Engineer: The target is a HIT family protein, with this sequence: MAASQFFIAETEKWLVNHRANSALPGYLIIASKTSANDLFDLPDDTLREIGPLLALSQAVLKQELGAPRVYIGRYGHVSGLAFHFHVIPIYDWVETLFWQDVRYRALGQFAEGEGETETDGAELTLFVWREFCERLQPPPIEGPTVPEAIELLRQTMHLSLQAI

The starting minibinder is: SKEKVLEAILRQLGDDEAAKERLRRFFERHVANNDEIFDLLIDLFGPDEDGNFRPDSDETAFARDVMFRRLRAGPSR

This is the structural model for those sequences.
Amino acid sequence: MAASQFFIAETEKWLVNHRANSALPGYLIIASKTSANDLFDLPDDTLREIGPLLALSQAVLKQELGAPRVYIGRYGHVSGLAFHFHVIPIYDWVETLFWQDVRYRALGQFAEGEGETETDGAELTLFVWREFCERLQPPPIEGPTVPEAIELLRQTMHLSLQAI
Amino acid sequence: SKEKVLEAILRQLGDDEAAKERLRRFFERHVANNDEIFDLLIDLFGPDEDGNFRPDSDETAFARDVMFRRLRAGPSR
């Protein structure tokens, strides 16, 4: 089968794609090639690959795309899908947009808390999902486009996976 | 309507009257006269403008958990 336009890399047990509906460059989905849905149900050889793969993915996003921070999340609310991680590059310009958005500043007062002085990681994740993955017209990006990020990551991860 | 969305979210809070009151005050202060914040609330909690919830997804479920936890806990410090 021809590789998807979102394909980045694979190992024997895992597939690394750019998230198809993400306008945020470098947002990865790392999916197990098995049908198991829970981490503890994954075969041992599958589990042994994931630590190095997550570490490599984090390093590549930081080094090649300039993400000072990478969020890695497992959620699992949808049954029947292959186990997967979200690997999200958190660029400084994204965090700037988050802090400038008056709607999200109003949400900082949800439940009548004090005004926020530091970024809440859960709120920033919601901002990324709504503004870059669900919104029809996402905010302008800085740096490489999604296709450019995919190509850069294909080249970089291919070389690095051959070394491990 | 905004009223239908508010009622749908209030039903999810069950017997937690403190959380309900925090939600009502937030709605009055920030949502009643601001359609942009209302639209954001719909996206985060998941009900449509008629108060019906959209199908569960990882994003919707996570957003609901975060928002309800904040309402139930109150001030987050």

Analyst: All structures and changes in binding discussed here are computed predictions, not laboratory measurements.

Engineer: Does R to F at position 70 of the binder cost us anything in binding?

Analyst: Yes, predicted binding falls sharply. R70, in helix 4, forms salt bridges with the target's E116 and E123, which phenylalanine cannot make. That may explain the loss, though the mutant has no reliable modelled placement. The starting design remains our template.

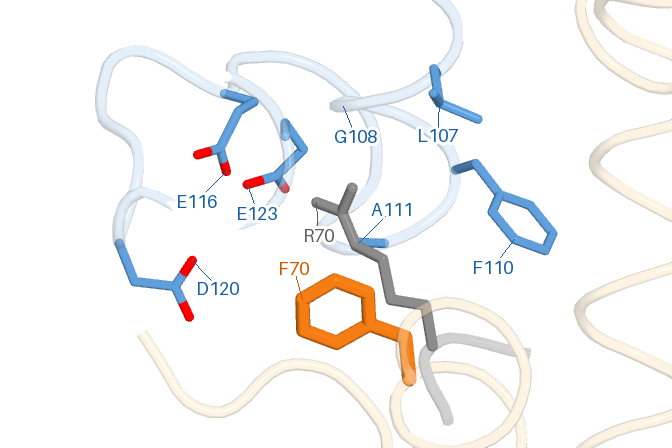
R to F at binder position 70, with the old side chain gray, the new one orange, and target residues including E116, D120 and E123 blue. Here and below, any dashes link polar atoms that lie close in one sampled model; the text follows the consensus of the predictions, so the two can differ.

Engineer: Could R to L at position 70, with G to N at position 74, give a tighter modelled hold?

Analyst: No, the predicted hold is far looser, and the binding arrangement becomes uncertain. The binder's loop residue G74 only grazes target A111, so removing arginine's charge is again the likelier cause, but the mutations are not separated.

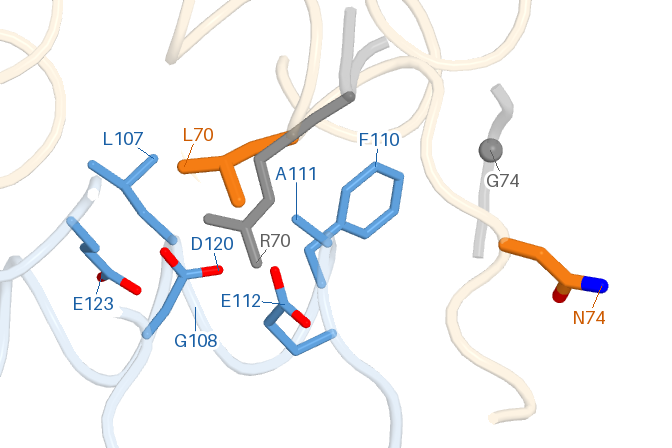
R to L at position 70 and G to N at position 74, near target A111, D120 and E123.

Engineer: Is weaker binding predicted for D to A at position 43 plus D to E at position 58?

Analyst: No, better binding is predicted. Binder position 43 gives up its salt bridge to target R130 but still rests against it. D58 lies against target Y75 and hydrogen bonds to the backbone of H77 and V78, whereas the longer E58 bonds to target H84 and H86. Binder F62 loses contact with target T125. The extra reach may help, though neither mutation can take sole credit. Both enter the template.

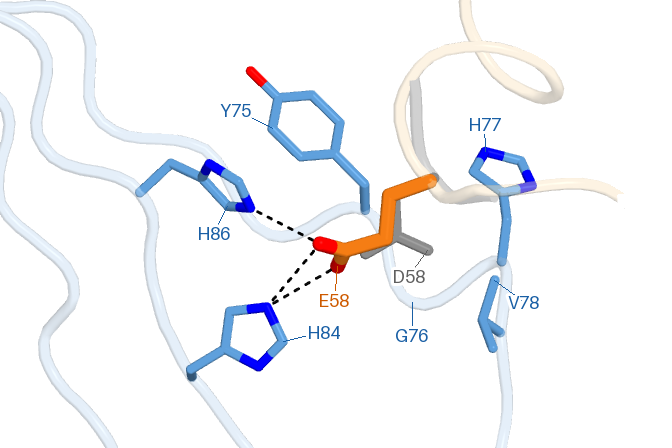
D to E at position 58, among target Y75, H77, V78, H84 and H86.

Engineer: Is there a cost to M to L at position 67?

Analyst: No, predicted binding holds. Both side chains sit against target F110 from helix 4, suggesting that either supplies enough nonpolar surface for that ring. The template keeps M67.

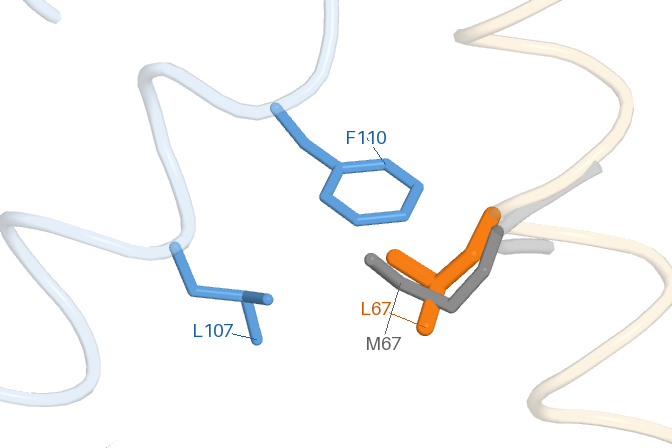
M to L at position 67, beside target L107 and F110.

Engineer: Could E to Q at position 58 tighten the predicted hold?

Analyst: No, the modelled hold is looser. Glutamine keeps the hydrogen bond to target H86 but loses H84, instead meeting target Y75 and bonding to the backbone of G76. Binder P75 also gains contact with target A111. The side chains are similar in length, so the histidines seem to prefer a carboxylate to an amide. E58 stays.

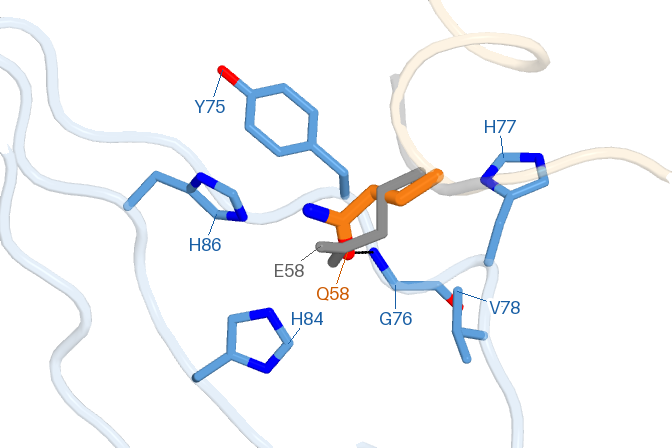
E to Q at position 58, with target Y75, G76, H84 and H86.

Engineer: Would one expect the mutant with E to M at position 59 to bind less well?

Analyst: No, better binding is expected. E59, in helix 4, makes a salt bridge with target R19 and touches W129, but sits near the target's negatively charged E134. Methionine gives up the bridge and lies along target W129, R130 and E134. Binder H30 and F62 also pick up target A106 and H77, respectively. Less repulsion and broader packing probably outweigh the lost bridge. M59 joins the template.

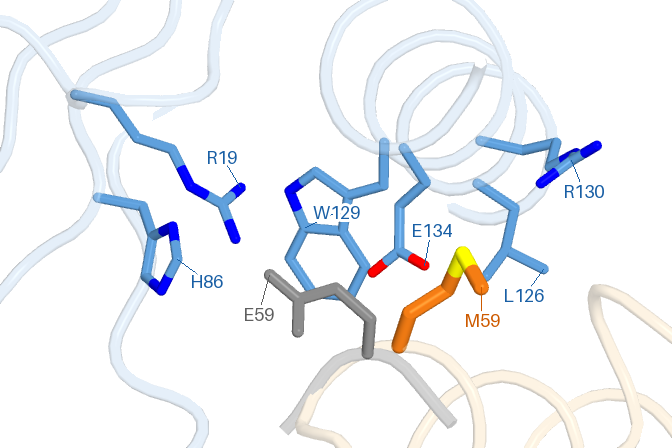
E to M at position 59, with target R19, W129, R130 and E134.

Engineer: Do we lose binding with R to W at position 22?

Analyst: Yes, the predicted loss is large. R22, in helix 2, only brushes target F110 and E112, and the mutant cannot be placed with confidence. Such slight contacts do not explain the result.

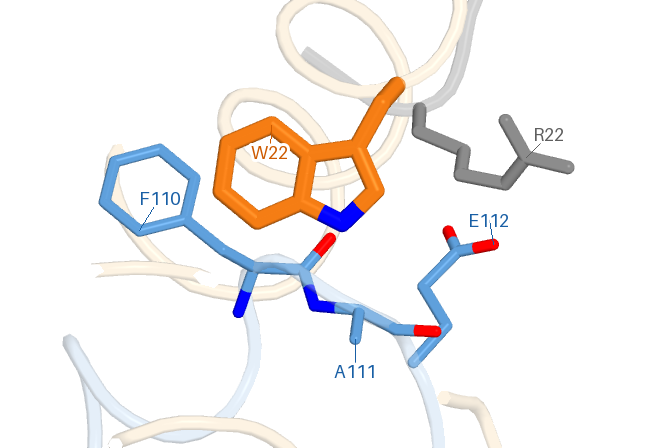
R to W at position 22, overlaid on the earlier design's pose near target F110 and E112.

Engineer: Might M to L at position 59 give a firmer modelled grip?

Analyst: No, the predicted grip stays similar. Leucine covers target W129, R130 and E134 as methionine does, and adds L126, while some helix 3 contacts shift or disappear. Either nonpolar side chain appears to suit this patch. The template keeps M59.

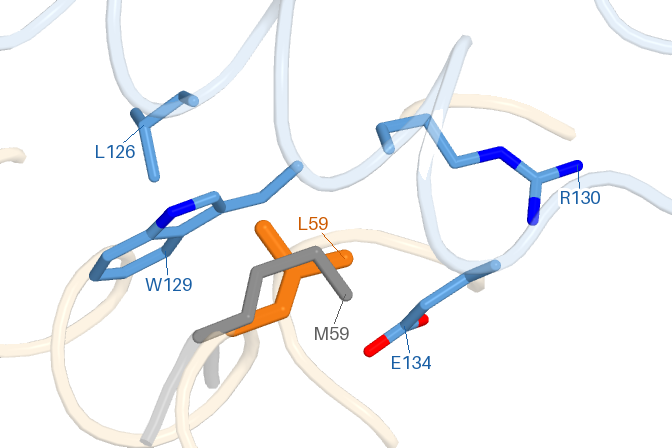
M to L at position 59, against target L126, W129, R130 and E134.

Engineer: Is weaker binding expected with L to V at position 44?

Analyst: Yes, weaker binding is predicted. L44 reaches from helix 3 to target L126 and R130, while valine makes no consistent contact with the target. It is probably too short to span the gap, so L44 stays.

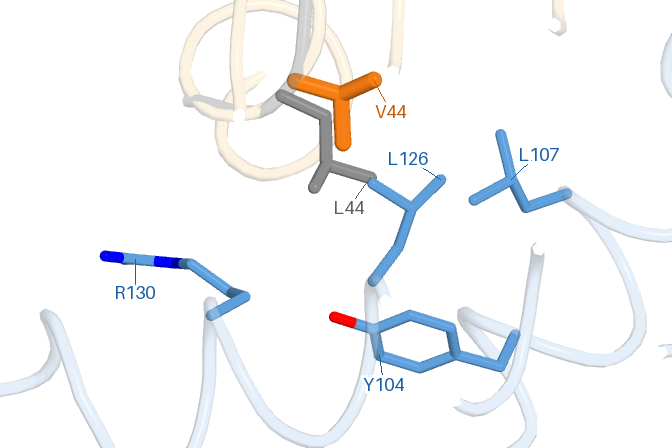
L to V at position 44, near target L107, L126 and R130.

Engineer: Does L to Q at position 40 cost us anything?

Analyst: Yes, a great deal of predicted binding. L40, in helix 3, nestles against target R103 and Y104. Glutamine hydrogen bonds to target Y104, E131 and R135, but binder L23, F26 and L44 lose their respective contacts with target F110, A106 and L126. The new polar bonds apparently cannot repay the lost nonpolar packing.

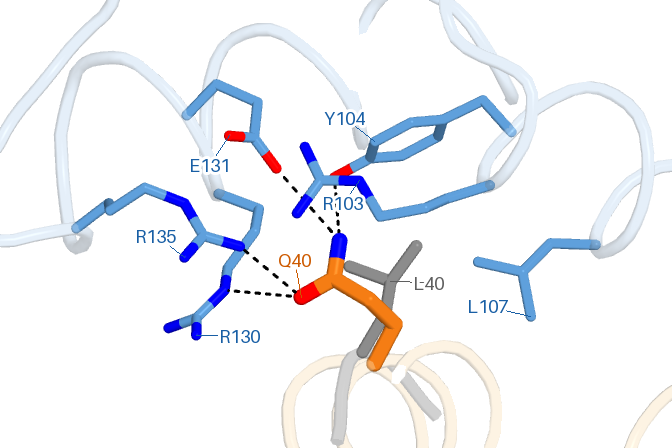
L to Q at position 40, with target R103, Y104, E131 and R135.

Engineer: Could M to D at position 59 strengthen the predicted hold?

Analyst: No, the computed hold is far looser. Aspartate restores the salt bridge to target R19 and still touches W129, but puts negative charge back beside E134. Binder E58 rearranges its contacts, and F62 loses target A122. Since methionine and leucine fare better than either acid, this site seems to value uncharged packing over that bridge.

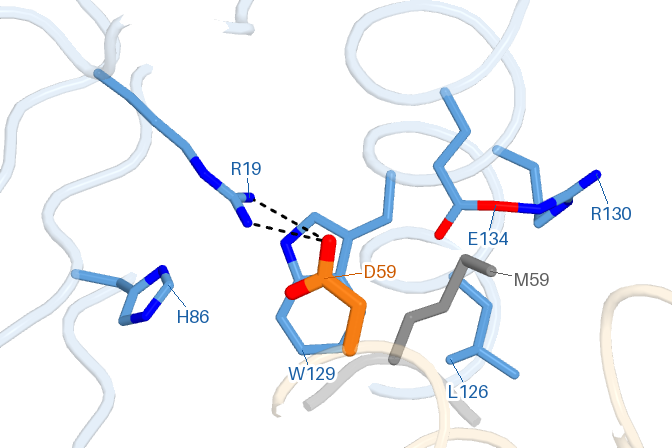
M to D at position 59, with target R19, W129 and E134.

Engineer: Would D to L at position 65, together with M to V at position 67, be expected to weaken binding?

Analyst: Yes, weaker binding is expected. D65 scarcely reaches target H77, and leucine there finds no stable partner. V67 still meets target F110. Elsewhere, binder E58 loses its bond to target H84 while gaining other contacts, and binder L44 and F62 lose target L126 and Y75, respectively. Valine's poor fit to helices could contribute, but either mutation may be responsible. Neither is kept.

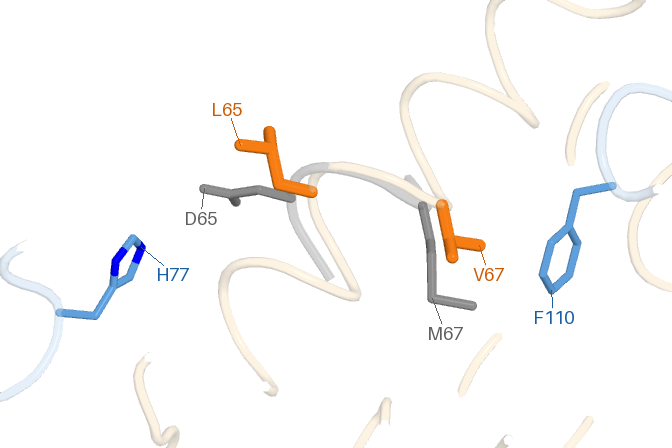
D to L at position 65 and M to V at position 67, with target H77 and F110.

Engineer: Is any binding sacrificed by L to Y at position 40?

Analyst: Yes, predicted binding drops steeply, leaving no trustworthy arrangement to inspect. Tyrosine may be too bulky for leucine's place against target R103 and Y104. Taken with glutamine, it suggests a need for a medium-sized nonpolar side chain.

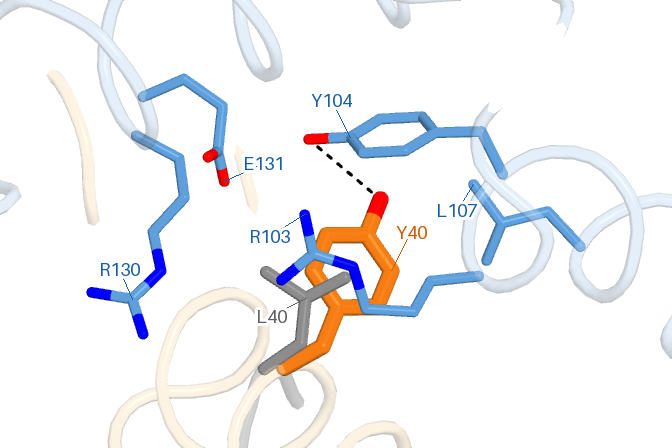
L to Y at position 40, among target R103, Y104, L107 and R130.

Engineer: Could A to I at position 63 give the binder a tighter predicted hold?

Analyst: No, the modelled hold is much looser. A63 touches target L126, and isoleucine extends that to A122 and W129. However, its helix 4 neighbours suffer: M59 loses target R130, and F62 loses target H77 and A122. Despite new hydrogen bonds elsewhere, the larger side chain seems to crowd a closely fitted surface.

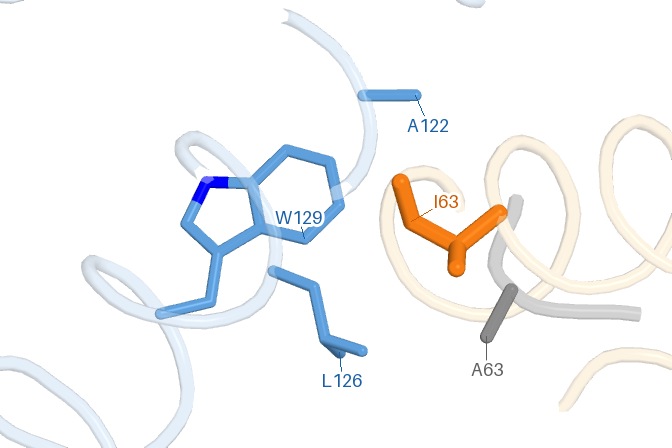
A to I at position 63, facing target A122, L126 and W129.

Engineer: Would poorer binding be expected from S to I at position 57?

Analyst: Yes, far poorer binding is predicted. S57 sits in the loop just before helix 4 and only skims target V78, and the mutant has no dependable docking position. The contacts offer no explanation, although serine often stabilizes the start of a helix in a way isoleucine cannot.

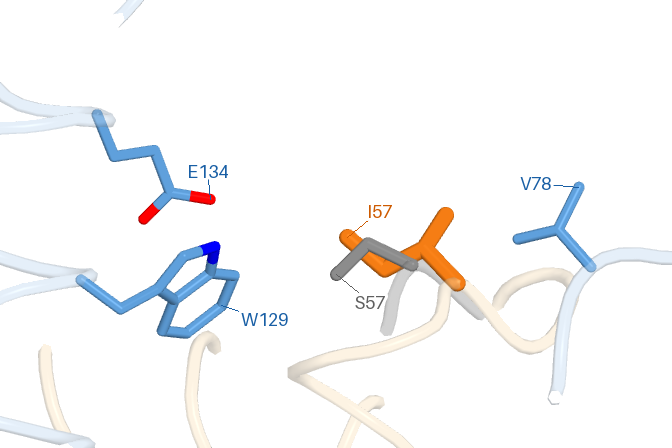
S to I at position 57, near target V78, W129 and E134.

Engineer: Do E to W at position 36 and F to I at position 62 together cost us binding?

Analyst: Yes, heavily in the prediction. E36, in helix 3, leans on target R103, while F62 fits among target Y75, H77, A122, T125, L126 and W129. Where the mutant sits is unclear. Removing such a well-surrounded ring is a plausible cause, but the added tryptophan could also be at fault.

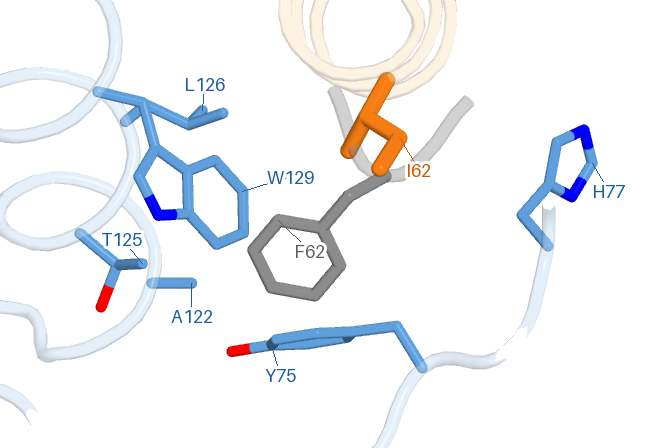
F to I at position 62, among target Y75, H77, A122, T125, L126 and W129.

Engineer: Could L to I at position 23, with F to H at position 26, improve the modelled hold?

Analyst: No, the predicted hold is far looser. Both helix 2 positions still touch target F110, but histidine lacks phenylalanine's contacts with target A106, L107 and Q109. The salt bridge from binder R25 to target E112 also disappears, along with some packing by binder L44 and F62. A smaller, more polar ring may suit this largely nonpolar patch poorly, though its effect is not isolated.

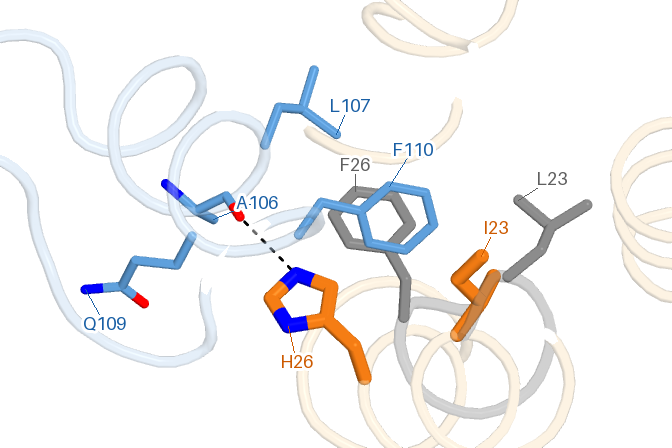
L to I at position 23 and F to H at position 26, with target A106, L107, Q109 and F110.

Engineer: Which design comes out best overall?

Analyst: The template carrying D to A at position 43, D to E at position 58 and E to M at position 59. It is predicted to bind far better than the start, with a confidently modelled interface.

Its sequence is: SKEKVLEAILRQLGDDEAAKERLRRFFERHVANNDEIFDLLIALFGPDEDGNFRPDSEMTAFARDVMFRRLRAGPSR

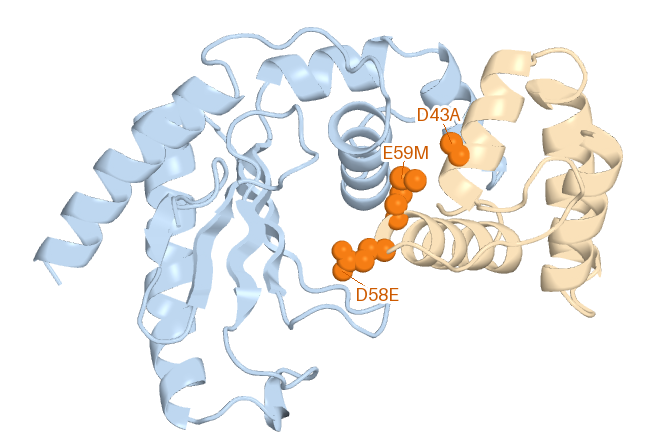
The whole final complex, with the target pale blue, the binder pale orange, and side chains that differ from the start as orange spheres.

Engineer: What does this target want from a binder?

Analyst: Along helix 4, the predictions favor a nonpolar face between charged anchors. One anchor is glutamate at 58, reaching target H84 and H86. The other is arginine at 70, paired in the final design with target D120 and E123. Between them, they favor methionine or leucine at 59 against target W129, a small alanine at 63 against L126, and probably phenylalanine at 62. Methionine or leucine at 67 covers target F110.

On helix 3, they favor leucine at 40 for target R103 and Y104, and at 44 for target L126 and R130. The salt bridge from position 43 appears dispensable, at least alongside binder E58. On helix 2, they support keeping L23 and F26 against target F110, though that evidence comes from a paired change.

The predictions argue against an acid at 59, an amide at 58, a nonpolar replacement at 70, extra bulk at 63, a shorter side chain at 44, and a polar or bulky one at 40. They also disfavor tryptophan at 22 and isoleucine at 57, so a residue with little target contact is not necessarily free to change.